# Side-chain changes in a nanobody against a phage protein

The target was a phage protein with this sequence: MKLKMHTPDGSVIVESNLVTQFYPDFDSGGELTTIETVSPTGETFSVKVKHSFMQVTGALATAWSVDEKKAEGAAQ

The starting nanobody, numbered sequentially along its chain, was: QLQLVESGGGLVQAGGSMRLSCAASRNTFFNSMGWHRQAPGKQRELVAKISFTGTDYADSVKGRFTISRDNTKNTVYLQMNSLKVEDTAVYYCAARFGIGGPLYWGQGTQVTVSS

Co-folded model of the target and the binder:
């Protein structure tokens, strides 16, 4: 699922299926969250989004629930 | 470096109980966490999984094992009751973020059930 997230310089699209980890950005005092992703070719990317860790957690939880339902439906 | 660390394994008598724990080394949040096990000479098998869509158990452990997670601590637990000798295995914690991404594995903890 594609998520549009704010960055300090604008916005970025985060593909929820490709998230490999995420965590609070300590140096920002929690104003930013780091999201790591992997490309289909195995390259890793890191982006800092202008959302709290809890906001990112909520958005990813929703997206991952949709992603899992789609995957289960396709496997049936 | 993200790591998963299992604890709580050991020796237990048949009919007994044991609780396994697994914690992440970093403040984060997984889509799913779970437990797999591998007995000597056998393939690793799923035991239990917990995700946003619910829980899933191997048929051999239903009614005896309970998976739970503490979302505030990035920790997953496996409560194992009515243990049998065939439950003897190395138990591995597993976790995943995006479903297109990798599984992260712990190092494993030995569970030995004696008759």
């Amino acid at each position: 699922m594609k998520l549009k997230m704010h960055t300090p310089d604008g916005s970025v699209i985060v593909e929820s299926n490709l998230v490999t980890q995420f965590y609070p950005d300590f140096d920002s005092g929690g104003e930013l969250t780091t999201i790591e992703t992997v490309s289909p070719t195995g390259e890793t990317f890191s982006v800092k989004v202008k959302h709290s860790f809890m906001q990112v957690t909520g958005a990813l939880a929703t997206a991952w629930s949709v992603d899992e339902k789609k995957a289960e439906g396709a496997a049936q | 470096q993200l790591q998963l660390v299992e604890s709580g394994g050991g020796l237990v008598q048949a009919g007994g109980s044991m609780r396994l724990s697994c914690a992440a080394s970093r403040n984060t949040f997984f889509n799913s966490m779970g437990w797999h096990r591998q007995a000597p000479g056998k393939q690793r098998e799923l035991v239990a999984k917990i995700s946003f869509t619910g829980t899933d158990y191997a048929d051999s452990v239903k009614g005896r094992f309970t998976i739970s997670r503490d979302n505030t601590k990035n920790t997953v637990y496996l409560q194992m009751n009515s243990l049998k000798v065939e439950d003897t295995a190395v138990y591995y914690c597993a976790a995943r973020f995006g479903i297109g991404g990798p599984l992260y594995w712990g190092q494993g903890t030995q569970v030995t059930v004696s008759s």

All structures, and all judgments of stronger, weaker or unchanged binding, were computed rather than measured.

## Step 1: P102→Q

In the starting design, the first parent sequence, P102 of the nanobody's CDR3 loop rested against target T20. Changing it to glutamine gave a much poorer predicted binder. The variant could not be placed on the target with confidence, so its contacts were unknown. Proline restricts the backbone, and a flexible glutamine may have left the loop less able to hold its shape.

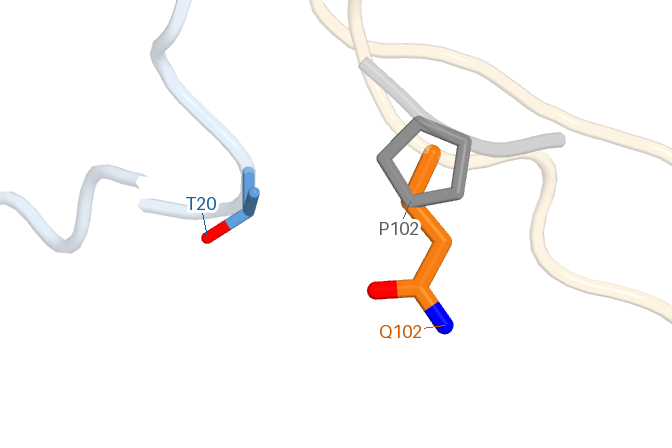
P102→Q beside target T20, with the old side chain in gray, the new one in orange and the target residue in blue. Throughout, dashed lines are the polar contacts of just the one model drawn; a bond that most other predictions lack is treated as absent in the text.

## Step 2: F97→V

The ring of F97, in CDR3, touched target V19, T20, Q21, F22 and W64. With valine in its place, predicted binding was weaker, and phenylalanine was kept. No reliable model of the complex emerged. Valine is also hydrophobic, but it was probably too short to bridge the target's strand and the helix carrying W64.

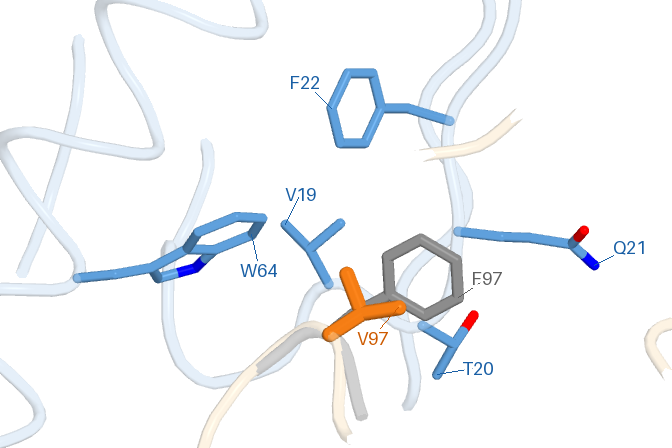
F97→V among target V19, T20, Q21, F22 and W64.

## Step 3: F30→D

Aspartate replaced F30, a CDR1 residue that only grazed target W64. The variant ranked far worse than the parent sequence, and its position on the target was uncertain. So slight a contact did not explain so large a loss. The ring may have supported the nanobody's own loop structure, a role for which a small, charged side chain is poorly suited.

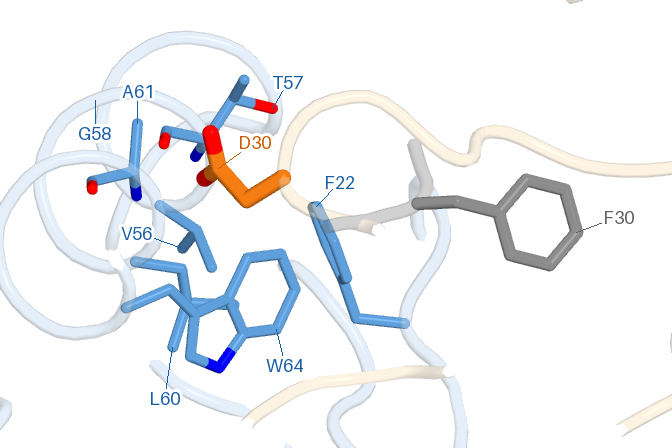
F30→D, overlaid on the parent's pose, with target F22, T57, A61, W64 and their neighbors.

## Step 4: G98→S

G98 in CDR3 formed a main-chain hydrogen bond with the backbone of target V19. Predicted binding became much weaker when it was changed to serine, and no dependable binding arrangement was found. Serine can in principle make the same bond, so the likely difficulty was a lack of room for a side chain, or a backbone shape that only glycine adopts easily.

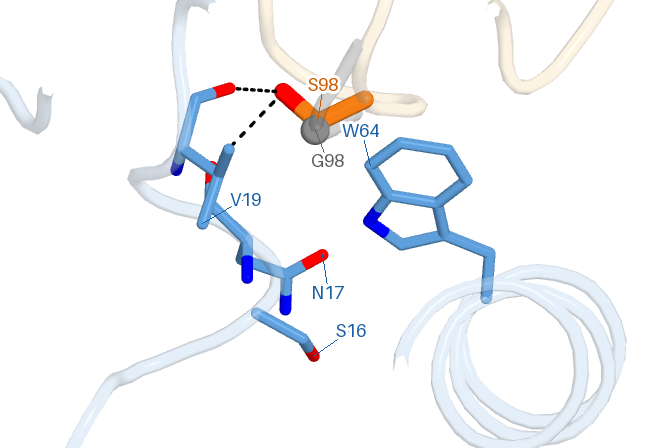
G98→S near target S16, N17, V19 and W64.

## Step 5: G101→S

G101, also in CDR3, was hydrogen-bonded backbone to backbone with target N17. Serine here made a better predicted binder, which became the parent sequence.

S101 formed a hydrogen bond to the backbone of target V19 and lay against T20. Elsewhere, the nanobody's S51 and T53 lost their hydrogen bonds to target E68. A small polar side chain suits an exposed stretch of target backbone, and the new contacts apparently outweighed those lost.

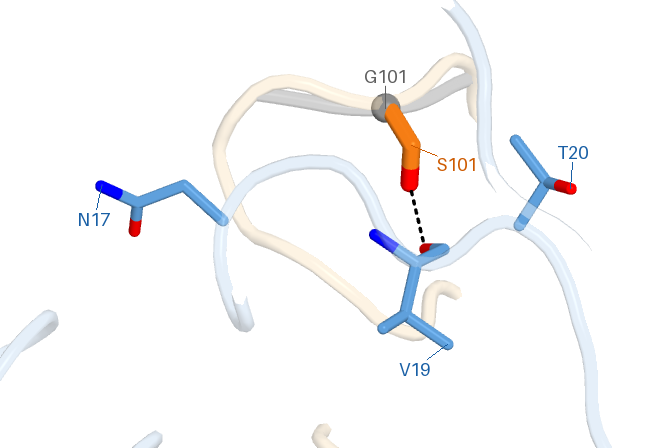
G101→S with target N17, V19 and T20.

## Step 6: N31→W

N31 in CDR1 lay against target W64 and formed a hydrogen bond with E68, both helical residues. The tryptophan variant ranked far worse than the parent sequence and yielded no trustworthy model of the interface. Its large double ring probably could not fit the space that asparagine occupied against the helix.

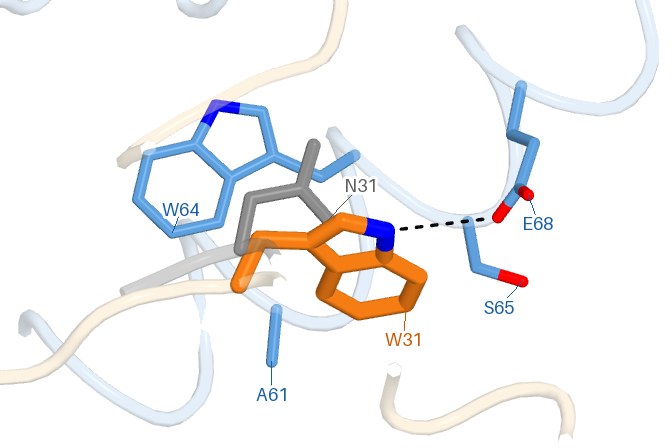
N31→W beside target A61, W64, S65 and E68.

## Step 7: N31→Y

The nanobody's N31, with its contacts to target W64 and E68, was next changed to tyrosine. The result was a much poorer predicted binder, again without a well-defined placement. Tyrosine can donate a hydrogen bond, but its hydroxyl lies at the far end of a rigid ring. As with tryptophan, bulk was the likely problem.

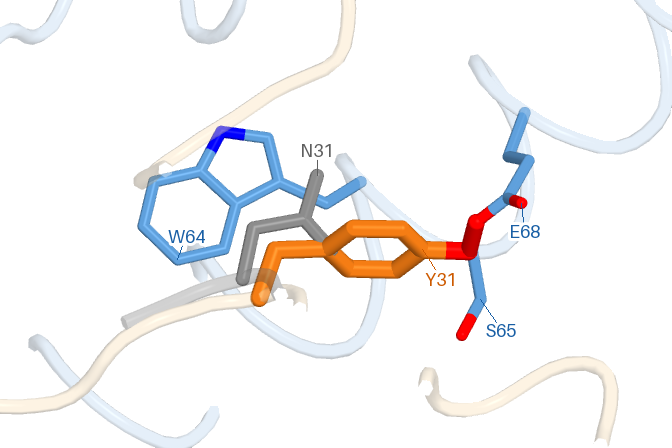
N31→Y beside target W64, S65 and E68.

## Step 8: G100→L

G100 in CDR3 met the target through a hydrogen bond between its backbone and that of N17. Leucine at this position strengthened predicted binding and was carried forward alongside S101.

L100 kept the backbone bond and laid its side chain against target N17 and L18. The nanobody's I99 also gained a main-chain hydrogen bond with N17. Leucine probably covered a partly hydrophobic helical surface that glycine had left bare, and may have helped seat the adjoining backbone.

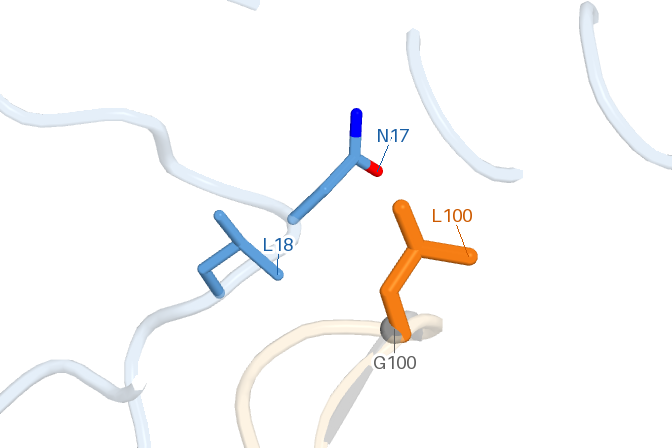
G100→L with target N17 and L18.

## Step 9: Y104→Q

Glutamine was substituted for Y104, a CDR3 residue hydrogen-bonded to the backbone of target T20. Predicted binding was far weaker than for the parent sequence, and the modelled complex was too uncertain to interpret. Glutamine also forms hydrogen bonds, but it presumably lacked the reach and rigidity with which tyrosine met the target's strand.

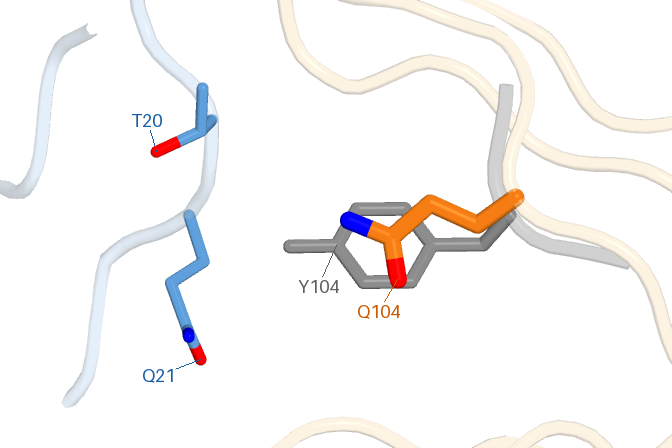
Y104→Q, superimposed on the parent's pose, with target T20 and Q21.

## Step 10: L100→T

The nanobody's L100, which touched target N17 and L18 and bonded to the N17 backbone, was changed to threonine. This variant ranked far worse, so leucine stayed. No new contacts could be assigned with confidence. Threonine offers less hydrophobic surface, and its branch next to the main chain may have distorted a loop that bound largely through its backbone.

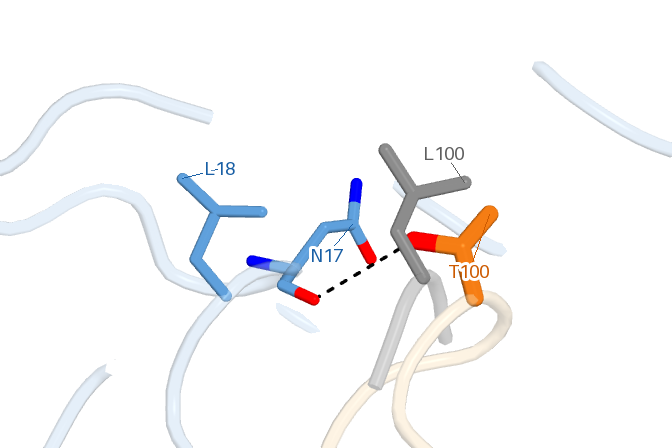
L100→T with target N17 and L18.

## Step 11: N27→L

N27 in CDR1 sat against target P24. Changing it to leucine left predicted binding about the same, and the parent sequence was retained. L27 touched both P24 and F53 of the target, a reasonable hydrophobic match that brought no clear benefit. This position seemed to accept either a polar or a nonpolar side chain of this size.

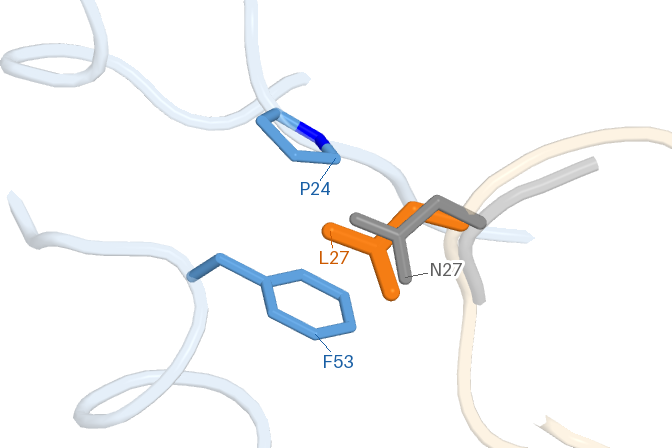
N27→L near target P24 and F53.

## Step 12: N31→G

Glycine removed the side chain with which the nanobody's N31 contacted target W64 and E68. The variant was a much poorer predicted binder, with no reliable orientation on the target. Since glycine could hardly crowd the helix, the likely causes were lost contact with W64 or greater flexibility in CDR1.

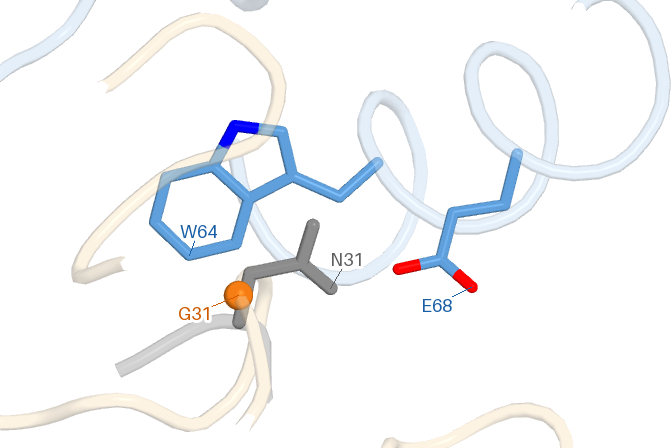
N31→G, overlaid on the parent's pose, with target W64 and E68.

## Step 13: L100→S

Serine took the place of the nanobody's L100, whose side chain lay on target N17 and L18. Predicted binding weakened, though less than it had with threonine. S100 kept the backbone hydrogen bond and the contact with N17 but no longer reached L18. This supported the inference that leucine's advantage came from covering that hydrophobic target residue.

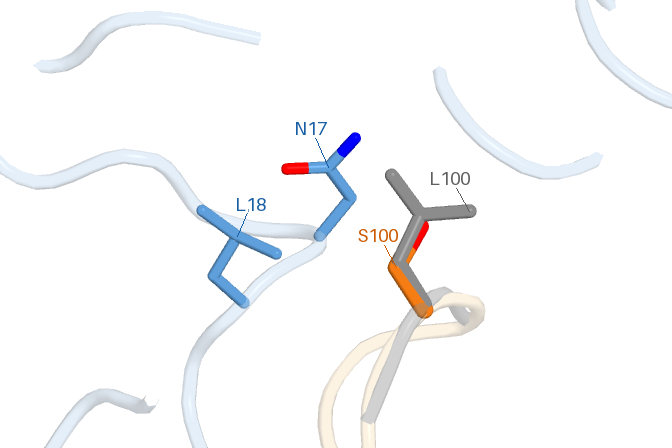
L100→S with target N17 and L18.

## Step 14: F52→V

In the parent sequence, F52 of CDR2 rested on target A61. The valine variant ranked better and became the new parent, retaining L100 and S101.

Although smaller, V52 touched target A61, W64 and S65. The nanobody's F29 also gained contact with W64, and its T53 with S65 and E68. A compact hydrophobic side chain probably let CDR1 and CDR2 settle closer to the helix than the ring had allowed.

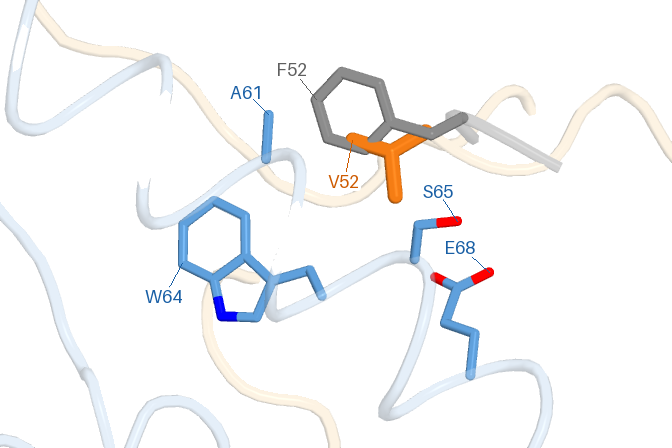
F52→V beside target A61, W64, S65 and E68.

## Step 15: F29→N

F29 in CDR1 lay among target F22, T57 and W64. With asparagine there, predicted binding was much weaker, and the calculation gave no convincing complex. A short polar amide was probably a poor substitute for a ring in this largely aromatic site, where the target's strand and helical surfaces met.

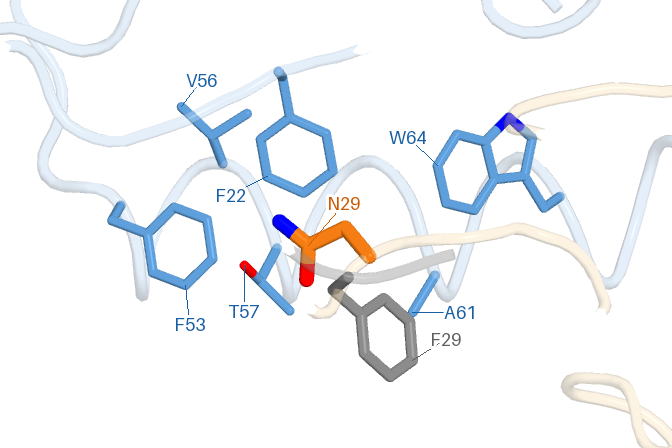
F29→N, superimposed on the parent's pose, with target F22, F53, V56, T57, A61 and W64.

## Step 16: T28→V

T28 in CDR1 formed a hydrogen bond with the backbone of target F22. It was changed to valine, which has nearly the same shape but carries a methyl group in place of the hydroxyl. The variant ranked far worse than the parent sequence.

V28 made only glancing contact with target Q21, F22 and F53, and the nanobody's N27 lost its contact with P24. Because size was preserved, the missing hydrogen bond was the most likely cause.

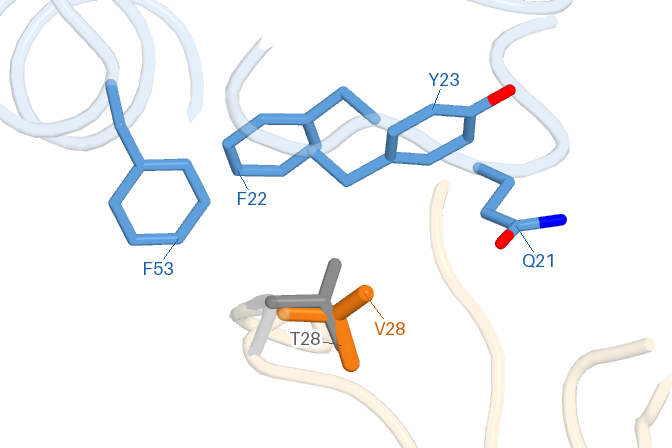
T28→V near target Q21, F22, Y23 and F53.

## Step 17: F30→V

The nanobody's F30, in marginal contact with target W64, was changed to valine. This made a poorer predicted binder. V30 still just brushed W64, while L2 in the nanobody's framework lost contact with target Q21. The penalty was milder than with aspartate, consistent with a structural role that a smaller hydrophobic residue could partly fill.

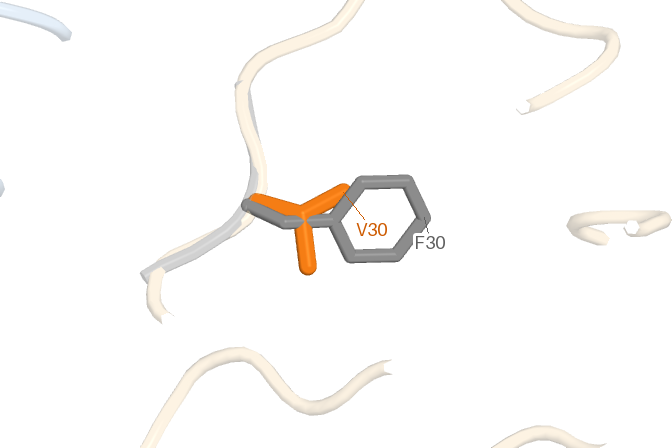
F30→V, with no target residue near enough to be shown.

## Step 18: V52→Q

V52 in CDR2 contacted target A61, W64 and S65. Glutamine in its place ranked worse, and valine was kept. Q52 still touched W64 and S65 but not A61. The nanobody's T53 gained a backbone hydrogen bond to target E68 and lost its contact with S65. The small nonpolar surface of A61 apparently suited valine better than a long polar side chain.

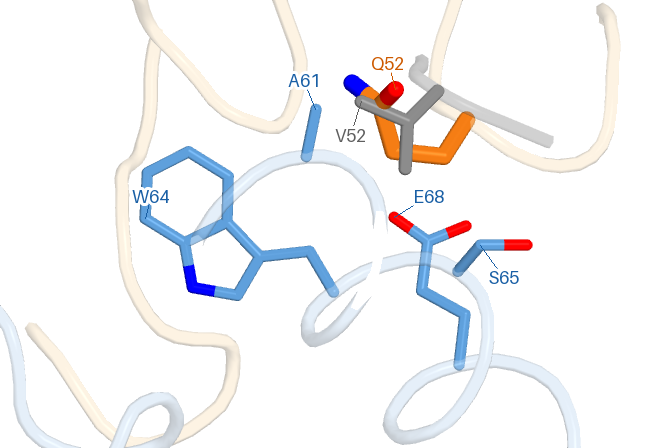
V52→Q beside target A61, W64, S65 and E68.

## Step 19: N31→S

Serine replaced the nanobody's N31, which touched target W64 and was hydrogen-bonded to E68. Predicted binding was essentially unchanged, and the parent sequence kept its asparagine. S31 preserved the W64 contact without the bond to E68, suggesting that this bond was dispensable. Taken with tryptophan, tyrosine and glycine, the result pointed to a need for a small side chain against W64.

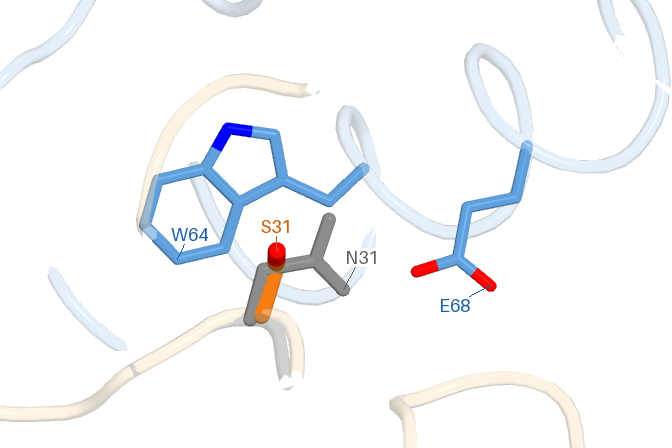
N31→S with target W64 and E68.

## The combined changes: F52→V, G100→L and G101→S

The best design of the series carried these three changes and was a far better predicted binder than the starting nanobody. Its sequence was: QLQLVESGGGLVQAGGSMRLSCAASRNTFFNSMGWHRQAPGKQRELVAKISVTGTDYADSVKGRFTISRDNTKNTVYLQMNSLKVEDTAVYYCAARFGILSPLYWGQGTQVTVSS

Its interface was modelled with confidence. In this model the nanobody's S51 and T53 were again hydrogen-bonded to target E68, so their loss in step 5 was not a lasting cost of S101. The nanobody's N27 also reached target F53, as leucine had in step 11.

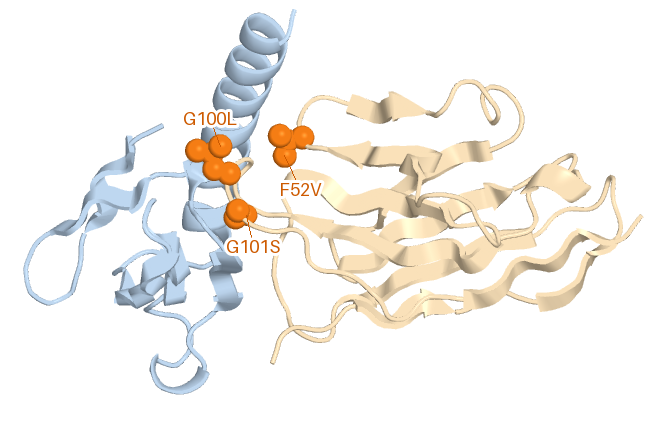
The whole final complex, with the target in pale blue, the nanobody in pale orange and the side chains that differ from the start as orange spheres.

## What this target wants from a binder

The predictions favored a binder that made hydrogen bonds along the target backbone from N17 to F22. Nanobody residues 98 to 101, T28 and Y104 supplied them. Of the residues compared, the preferred ones were glycine at 98, leucine at 100 to cover target L18, and the hydroxyl-bearing serine at 101, threonine at 28 and tyrosine at 104.

Around target F22 and W64, the predictions favored hydrophobic contact matched to the available space. The binder's F29 and F97 provided aromatic rings between strand and helix, whereas the helix face itself suited smaller residues: valine at 52, and asparagine or serine at 31. The binder's F30 and P102 mattered more than their contacts suggested, perhaps by shaping the loops, while position 27 tolerated both asparagine and leucine.

The changes to avoid in the binder, by these predictions, were replacing the rings at 29, 30, 97 or 104 with smaller or more polar groups, removing the hydroxyl at 28, adding a side chain at 98, and giving up the proline at 102. Also disfavored were an aromatic residue or glycine at 31, a short polar residue at 100, and a bulky or long polar residue at 52.